What does a binder have to offer a surface that is greasy and charged at the same time? The target here is a DUF5678 domain-containing protein from the DPANN group of archaea. Its chosen site sets aromatic and aliphatic side chains beside glutamates, histidines and serines. A binder must therefore cover nonpolar patches without stranding its own charges, and answer the acids without bringing more negative charge to them.

How is each change judged? Every structure and every effect on binding described here is computed, a call based on how a structure prediction model rates the interface, and nothing is measured. Whether any of these designs really binds is unknown.

Target sequence: MEQSQELELLNGFEKDSAWFHEHINKLRGEGFTGRFVAIKGSKPIASGEKMDSVIKEIEKIGENPSFIFIEFVHPEGYTLIL

The starting binder is a 68-residue miniprotein with three helices, and it serves as the first baseline.

Starting binder sequence: METFQERFRRLISRAKARIEKYEGVPIEANEDLTREEVIEAIKEGFDSPDPEDAMIATLYRNALIILQ

The two are predicted to dock like this:
């Protein structure tokens, strides 16, 4: 398979996704609710209400947005749809 | 050998399963989009006031990055 680099990105993003959802309540308590948050090294490195703001912040700290996991911190109760 | 749509569907299906595992509820994200439709959905989702659209748009963005 030519996508060994793709597999490495997939594995990294899946790890970041798992960390994010496991810690989403902590992120809400830190004031990230309703914001896009960039994750690296199991911590937020940039955030914003608009994706464009997060991208610019990532670039300002010297990171490449094309390799950074970003997720939206949805309001509590959103994913508990009954 | 795989098409974009086959690879995208697999990535989104995995993401939906992972989120359901951690959050306990399913999410609705279309798995059968062309590359152009994915790009448009991302743009619309990032500007949407609906939290679900914003969340789905980030799933789509992460998938496009992987598929590059």
């Amino acid at each position: 398979m030519e996508q060994s680099q793709e597999l490495e990105l997939l594995n990294g993003f899946e790890k970041d996704s798992a960390w994010f959802h496991e810690h989403i309540n902590k992120l809400r308590g830190e004031g990230f609710t309703g914001r896009f948050v960039a994750i690296k090294g199991s911590k937020p490195i940039a955030s914003g209400e608009k994706m464009d703001s997060v991208i610019k912040e990532i670039e300002k700290i010297g990171e490449n947005p094309s390799f950074i996991f970003i997720e939206f911190v949805h309001p509590e109760g959103y994913t508990l749809i009954l | 050998m795989e098409t974009f749509q086959e690879r995208f569907r697999r990535l989104i299906s995995r993401a939906k399963a992972r989120i359901e595992k951690y959050e306990g509820v399913p999410i609705e994200a279309n798995e059968d989009l062309t590359r152009e439709e994915v790009i448009e959905a991302i743009k619309e989702g990032f500007d949407s006031p609906d939290p679900e659209d914003a969340m789905i748009a980030t799933l789509y963005r992460n998938a496009l990055i992987i598929l590059q």

How does the start meet the target? In the model, helix 1 of the binder brings arginines to the target's acids: Arg7 pairs with Glu6, while Arg14 and Arg18 pair with Glu14. Helix 3 lies over a more nonpolar region that includes the target's Phe13, Phe36 and Phe72. Each variant below changes one or two binder residues in the current baseline.

## Variant 1: positions 22 and 61

What happens with Tyr22→His + Arg61→Leu, one mutation on helix 1 and one on helix 3?

Result: The variant comes out far behind in the prediction, so the baseline stays. Before the change, Tyr22 packs against the target's Ala18 and His21, while Arg61 hydrogen-bonds to the backbone of Pro65 and Ile68 and lies against Ile70. The variant's placement is too uncertain to read new contacts. Losing the arginine's hydrogen bonds may contribute, but the two mutations cannot be separated.

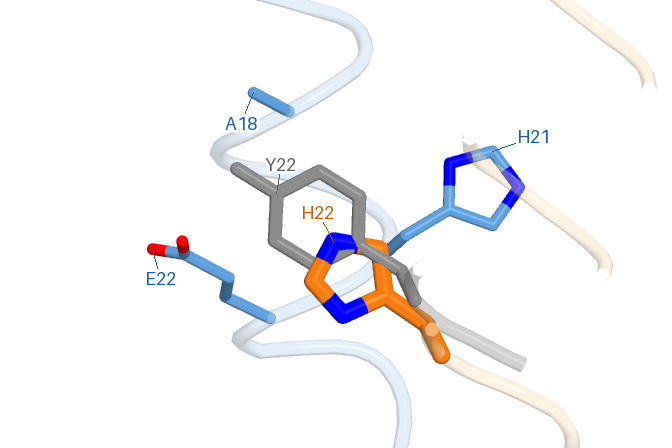
Close-up of Tyr22→His, with the old side chain gray, the new one orange and the target's Ala18, His21 and Glu22 blue. Throughout, dashed lines are the polar contacts of just the one model drawn; the discussion ignores those that don't recur across predictions.

## Variant 2: positions 55 and 67

Can helix 3 take Met55→Gln + Leu67→Tyr?

Result: By the score this variant is inferior, and the baseline is kept. Met55 normally packs against the target's His74, and Leu67 only grazes Glu6. No dependable contacts can be read for either replacement. Gln is more polar than Met and may suit that packing less well, though Tyr67 could equally be responsible.

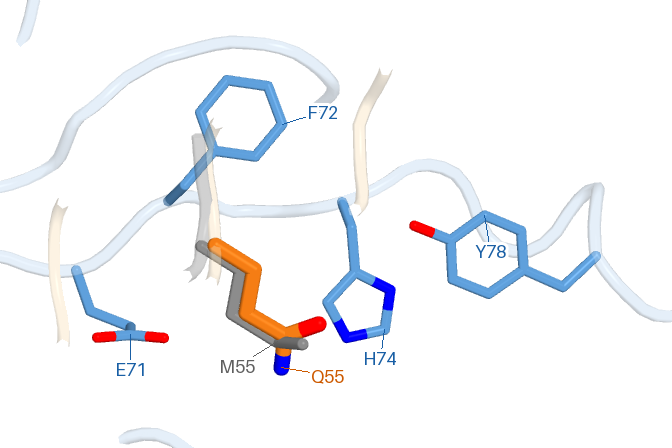
Close-up of Met55→Gln, with the target's Glu71, Phe72, His74 and Tyr78.

## Variant 3: position 52

What does Glu52→Ala do, near the start of helix 3?

Result: The modelled interface improves by a large margin, and Ala52 joins the baseline. Glu52 has no steady partner on the target, whereas Ala52 lightly touches Tyr78 and Leu80. A likely reason is that an unpaired negative charge no longer sits near these largely nonpolar residues. Elsewhere, the binder's Glu23 gains packing on Ile24 and a hydrogen bond to His74, while its Leu11 loses its packing on Leu10.

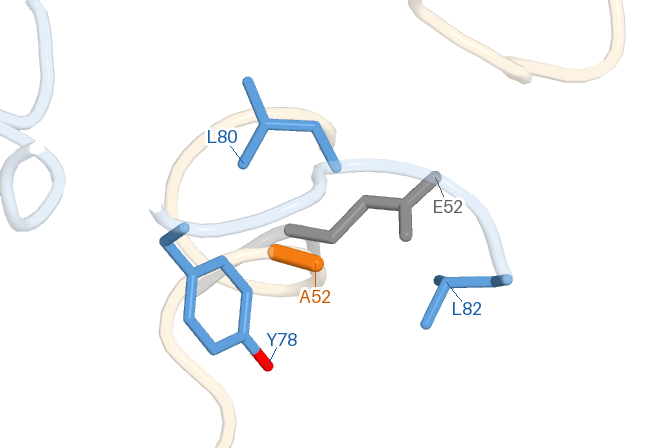
Close-up of Glu52→Ala, with the target's Tyr78, Leu80 and Leu82.

## Variant 4: position 54

Does a large aromatic ring fit in helix 3, as Ala54→Tyr?

Result: It is predicted to be strongly damaging, and the baseline does not change. Ala54 packs against the target's Phe36 and Phe72, and so does Tyr54. Nearby, the binder's Pro51 swaps packing on Pro75 for packing on Phe72, and Arg18 loses Ala18, but Leu11 and Val25 gain contacts. This mixed picture does not explain so large a drop.

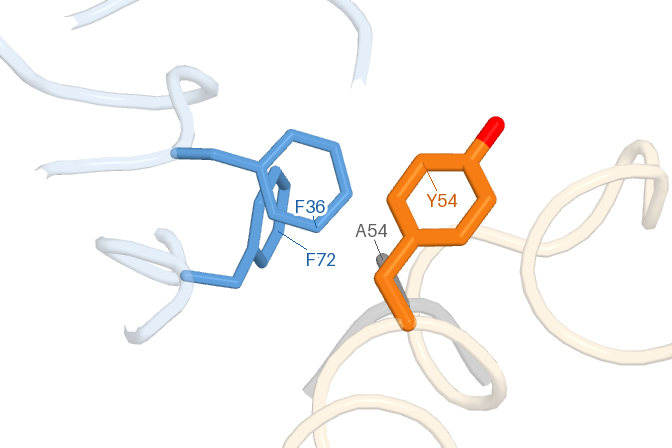
Close-up of Ala54→Tyr, with the target's Phe36 and Phe72.

## Variant 5: position 25

What if the loop after helix 1 carries a bigger side chain, through Val25→Phe?

Result: The variant falls behind the baseline in the prediction and is not carried forward. Val25 only brushes the target's Tyr78, while Phe25 packs on His74. That new contact coincides with the loss of the hydrogen bond between the binder's Glu23 and the same histidine, and Arg18 no longer packs on Ala18. The bulk of Phe may disturb useful neighbours more than it helps.

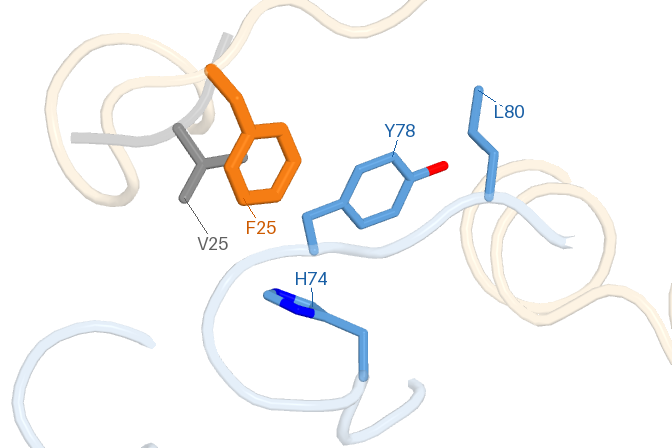
Close-up of Val25→Phe, with the target's His74, Tyr78 and Leu80.

## Variant 6: positions 54 and 61

How does helix 3 respond to Ala54→Lys + Arg61→Phe?

Result: This pair is predicted to be advantageous, and both mutations enter the baseline. Lys54 keeps the packing on the target's Phe36 and Phe72 that Ala54 had. Arg61 gives up its hydrogen bonds to the backbone of Pro65 and Ile68 and its packing on Ile70; Phe61 touches Met51 only lightly. The binder's Thr58 also loses its hydrogen bond to Glu71 and its packing on Phe36, and Ile65 loses Ser66. With so many contacts gone, the contacts do not account for the gain, and neither mutation can claim it alone.

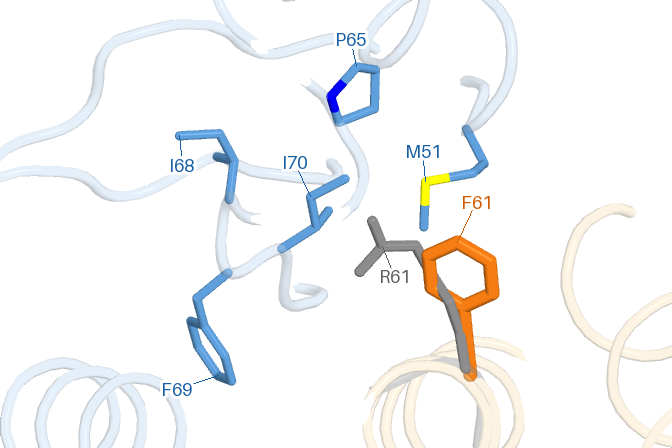
Close-up of Arg61→Phe, with the target's Met51, Pro65, Ile68, Phe69 and Ile70.

## Variant 7: positions 18 and 52

Can Arg18→Tyr on helix 1 work together with Ala52→Ile on helix 3?

Result: The variant is far inferior by the score, leaving the baseline in place. Arg18 forms a salt bridge with the target's Glu14, hydrogen-bonds to Ser17 and packs along Ala18. Tyr18 keeps the packing on Ser17 and Ala18 and hydrogen-bonds to the backbone of Glu14 and Ala18, but it has no positive charge to pair with Glu14. That loss is a plausible cause. Ile52 still packs on Tyr78, as Ala52 does, yet its share of the result remains open.

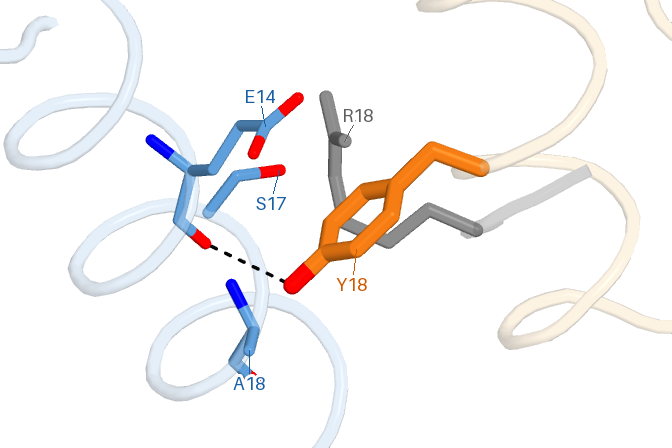
Close-up of Arg18→Tyr, with the target's Glu14, Ser17 and Ala18.

## Variant 8: positions 22 and 66

Are aliphatic side chains enough in Tyr22→Ile + Ile66→Val, on helices 1 and 3?

Result: The pair is predicted to be tolerated, scoring about level with the baseline, which stays as it is. Ile22 packs on the same target residues as Tyr22: Ala18, His21 and Glu22. Val66 keeps Leu10 and Phe13 and adds Glu6 and Leu9. Both replacements remain nonpolar, which probably explains why so little changes, although opposing effects could also cancel.

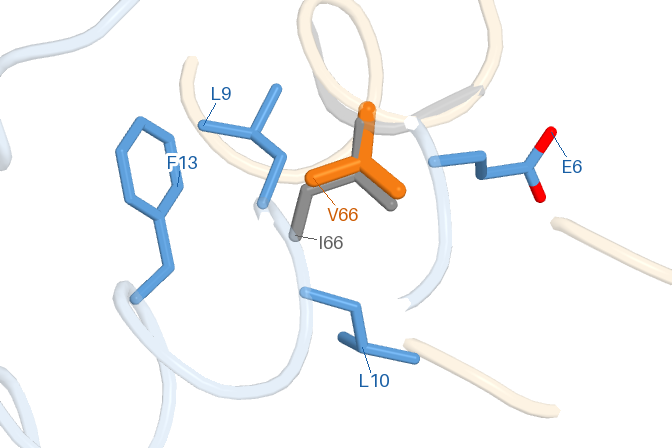
Close-up of Ile66→Val, with the target's Glu6, Leu9, Leu10 and Phe13.

## Variant 9: positions 23 and 28

What follows from Glu23→Asn at the end of helix 1 and Glu28→Arg in the nearby loop?

Result: The modelled interface deteriorates sharply, and the baseline holds. Glu23 hydrogen-bonds to the target's His21 and His74 and packs on His21 and Ile24; Asn23 makes only faint contacts with the histidines and Thr79. Arg28 keeps the packing on Leu82 and adds a hydrogen bond to its backbone. The shorter, uncharged Asn may be a poorer partner for the histidines, but the paired test leaves this unproven.

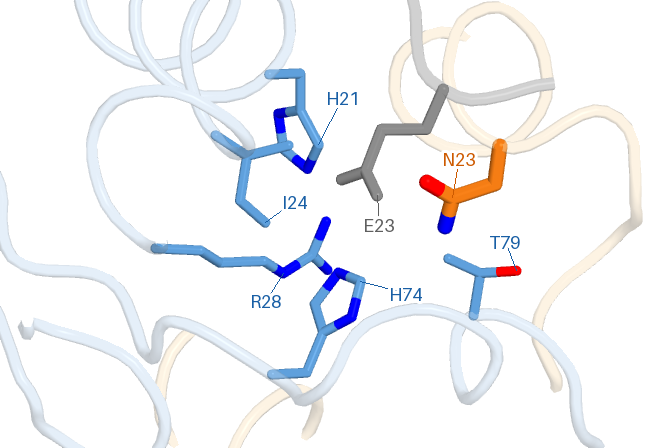
Close-up of Glu23→Asn, with the target's His21, Ile24, Arg28, His74 and Thr79.

## Variant 10: positions 19 and 67

Do histidines suit helices 1 and 3, as Ile19→His + Leu67→His?

Result: The variant lands far behind in the prediction, and the baseline is unchanged. Ile19 packs on the target's His21, but His19 only skims Leu80. At position 67, Leu has a faint contact with Glu6 and His has no steady one. Packing by Arg18, Tyr22 and Glu23 also thins out. Swapping a nonpolar side chain for a more polar one at position 19 may weaken this edge, but the mutations are not tested apart.

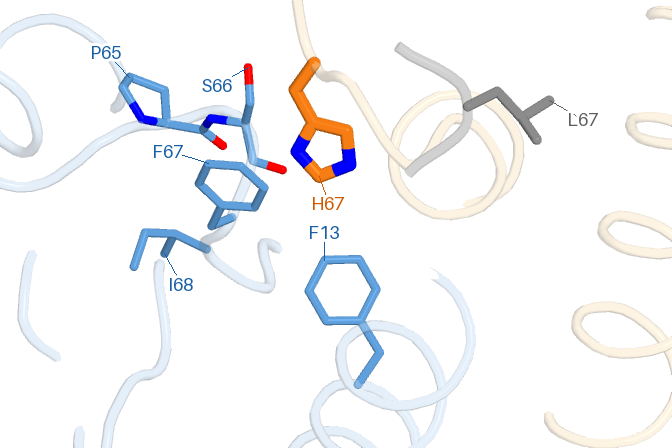
Close-up of Leu67→His, with the old binder laid onto the new pose and the target's Phe13, Pro65, Ser66, Phe67 and Ile68.

## Variant 11: position 22

What does a negative charge do on helix 1, through Tyr22→Glu alone?

Result: It is predicted to be highly damaging, so Tyr22 remains in the baseline. Glu22 of the binder gains a hydrogen bond to the target's His21 and still packs there, but contact with Ala18 and the target's own Glu22 disappears. Arg18 also loses its salt bridge with Glu14 and its packing on Ser17 and Ala18. A charged side chain is probably a poor substitute for a nonpolar surface here.

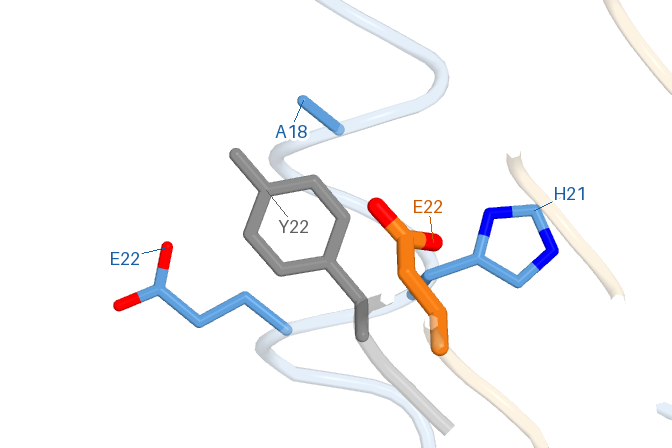
Close-up of Tyr22→Glu, with the target's Ala18, His21 and Glu22.

## Variant 12: position 58

Does helix 3 need the hydroxyl of Thr58, or will Thr58→Ala serve?

Result: The variant is superior by the score, and Ala58 becomes part of the baseline. Thr58 packs on the target's Glu71 in this baseline, with no hydrogen bond to it. Ala58 keeps that packing and adds Phe36. Around it, the binder's Phe61 now packs on Met51, Ile65 on Ser66 and Glu28 on Ile81. A small nonpolar side chain plausibly sits better beside Phe36 than one with an unpaired hydroxyl.

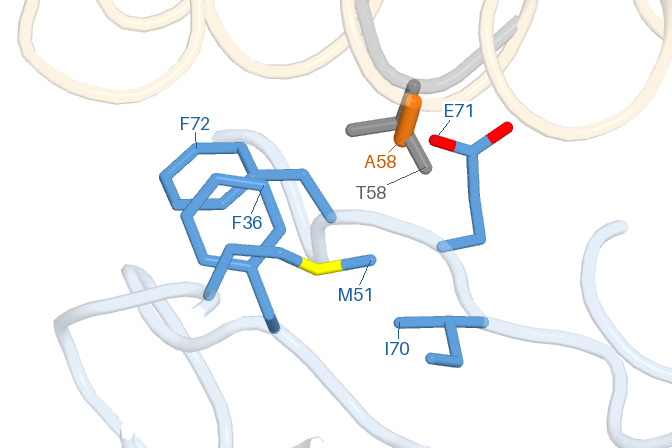
Close-up of Thr58→Ala, with the target's Phe36, Met51, Ile70, Glu71 and Phe72.

## Variant 13: positions 62 and 65

What if polarity is rearranged within helix 3, with Asn62→Val + Ile65→Asn?

Result: The pair comes out ahead in the prediction, and both mutations are carried forward. Val62 keeps the packing of Asn62 on the target's Phe13 and Phe69 but gives up a hydrogen bond to the backbone of Ile70. Asn65 keeps Ser66 and loses Phe13. Nonpolar Val facing two phenylalanines and polar Asn beside a serine make a sensible match, but the gain belongs to the pair.

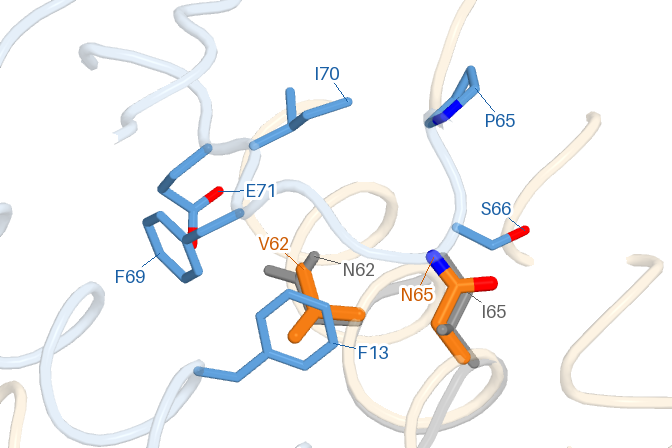
Close-up of Asn62→Val and Ile65→Asn, with the target's Phe13, Pro65, Ser66, Phe69, Ile70 and Glu71.

## Variant 14: positions 22 and 62

How does Tyr22→Glu + Val62→Asn fare, with the second mutation restoring an earlier residue?

Result: The variant is far inferior by the score, and the baseline keeps Tyr22 and Val62. Glu22 of the binder packs only on His21 and sits close to the target's Glu22, a like charge. Asn62 recovers the hydrogen bond to the backbone of Ile70 and still packs on Phe13 and Phe69. Repulsion between the two glutamates is a likely contributor; the effect of Asn62 cannot be read separately.

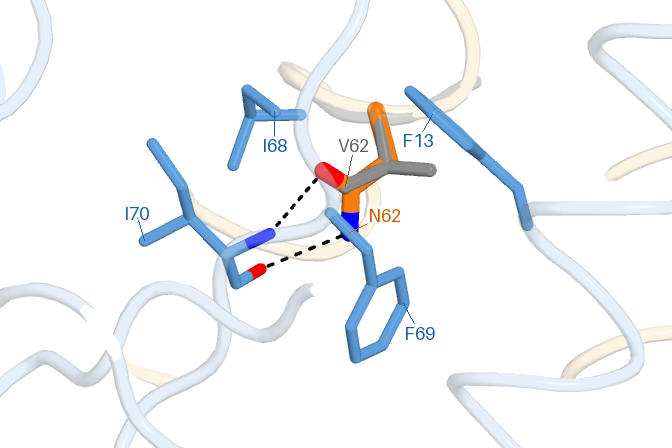
Close-up of Val62→Asn, with the target's Phe13, Ile68, Phe69 and Ile70.

## Variant 15: position 25

Does a modest enlargement in the loop, Val25→Ile, matter?

Result: It is predicted to be neutral, and the baseline keeps Val25. Val25 barely reaches the target's Leu80, and Ile25 barely reaches His74. Exchanging one faint contact for another, with side chains of similar character, plausibly leaves little to gain or lose.

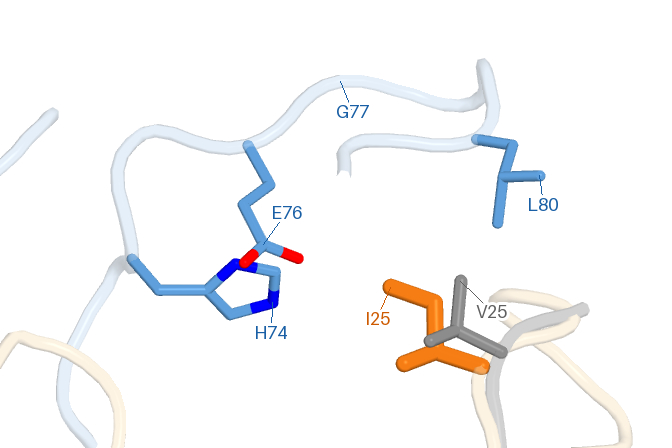
Close-up of Val25→Ile, with the target's His74, Glu76, Gly77 and Leu80.

## Variant 16: positions 3 and 22

What comes of Thr3→Ser in the leading loop together with Tyr22→Glu on helix 1?

Result: The modelled interface deteriorates by a wide margin, and neither mutation is kept. Thr3 has no steady contact with the target, while Tyr22 packs on Ala18, His21 and Glu22. The variant's own contacts cannot be read with confidence. Putting a negative charge in place of Tyr22 may again be the problem, though this pair does not isolate it.

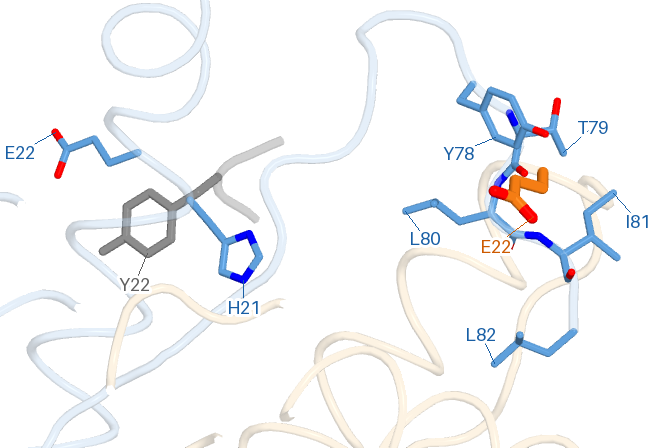
Close-up of Tyr22→Glu, with the variant laid onto the earlier design's pose and the target's His21, Glu22, Tyr78, Thr79, Leu80, Ile81 and Leu82.

## Variant 17: position 19

Are two aliphatic side chains of the same size interchangeable on helix 1, as in Ile19→Leu?

Result: The variant is predicted to be severely damaging, and Ile19 stays in the baseline. Both Ile19 and Leu19 pack on the target's His21. However, the binder's Glu23 loses its hydrogen bond to and packing on that histidine, picking up Leu80 instead, and Arg18 loses Ala18. The different branching of Leu may unsettle these neighbours, but the contacts alone do not fully explain so large an effect.

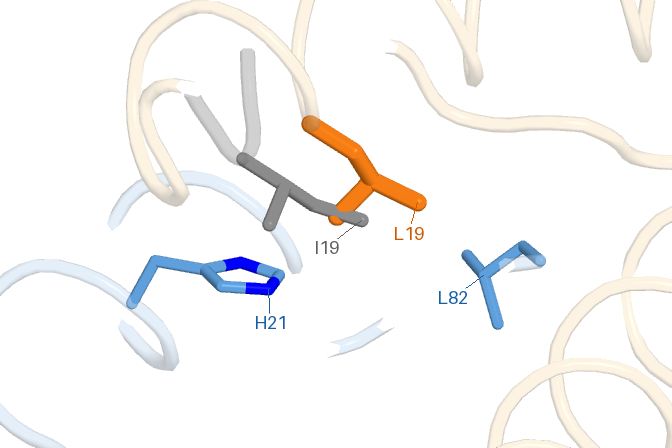
Close-up of Ile19→Leu, with the target's His21 and Leu82.

## Variant 18: positions 22 and 49

Finally, what happens with Tyr22→Glu on helix 1 and Pro49→Asp in the loop before helix 3?

Result: The variant trails the baseline by a large margin in the prediction, and the baseline stands. Neither Pro49 nor Asp49 has a steady contact with the target. Glu22 of the binder keeps His21 and the target's Glu22 but loses Ala18, and it again places like charges close together. That repulsion is a reasonable inference, although Asp49 is not ruled out.

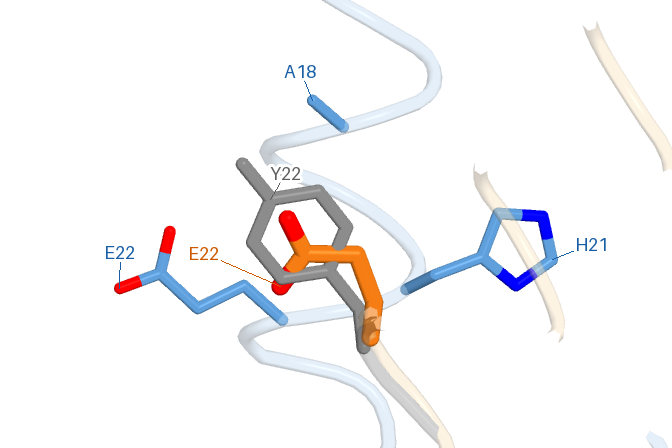
Close-up of Tyr22→Glu, with the target's Ala18, His21 and Glu22.

## The best design

Which design leads overall? It is the baseline set by variant 13, predicted to be far better than the start. It carries Glu52→Ala, Ala54→Lys, Thr58→Ala, Arg61→Phe, Asn62→Val and Ile65→Asn.

Best binder sequence: METFQERFRRLISRAKARIEKYEGVPIEANEDLTREEVIEAIKEGFDSPDPADKMIAALYFVALNILQ

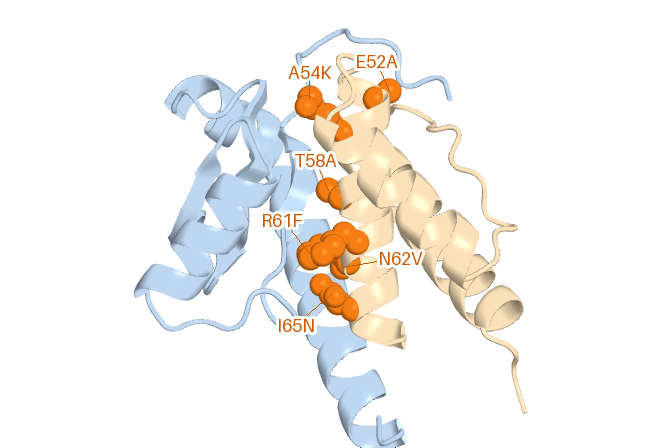
The whole final complex, with the target pale blue, the binder pale orange, and the side chains that differ from the start shown as orange spheres.

## What this target wants

Which positions carry the interface on helix 1? The predictions favor arginines at 7, 14 and 18, facing the target's Glu6 and Glu14. Only Arg18 is tested, and its replacement by Tyr fares badly alongside a second mutation. Position 22 favors a nonpolar surface: Tyr works, Ile appears tolerated in a pair, and Glu is damaging alone and in every pair tried. Ile19 is best left alone, since even Leu is costly. Glu23 appears useful beside His21 and His74, though Asn is tested there only in a pair.

What does helix 3 need? Ala is favored over Glu at 52 and over Thr at 58. At 54, Tyr is damaging, while Lys is acceptable in company with Phe61. Val62 against Phe13 and Phe69, with Asn65 near Ser66, is favored as a pair. Position 66 seems content with Ile or Val, and Met55 is a cautious choice for His74.

What should be avoided? The predictions weigh most clearly against negative charge near the target's Glu22 and against bulky aromatics at positions 25 and 54. They also warn against counting contacts: some favored changes lose hydrogen bonds, and some damaging ones keep their packing.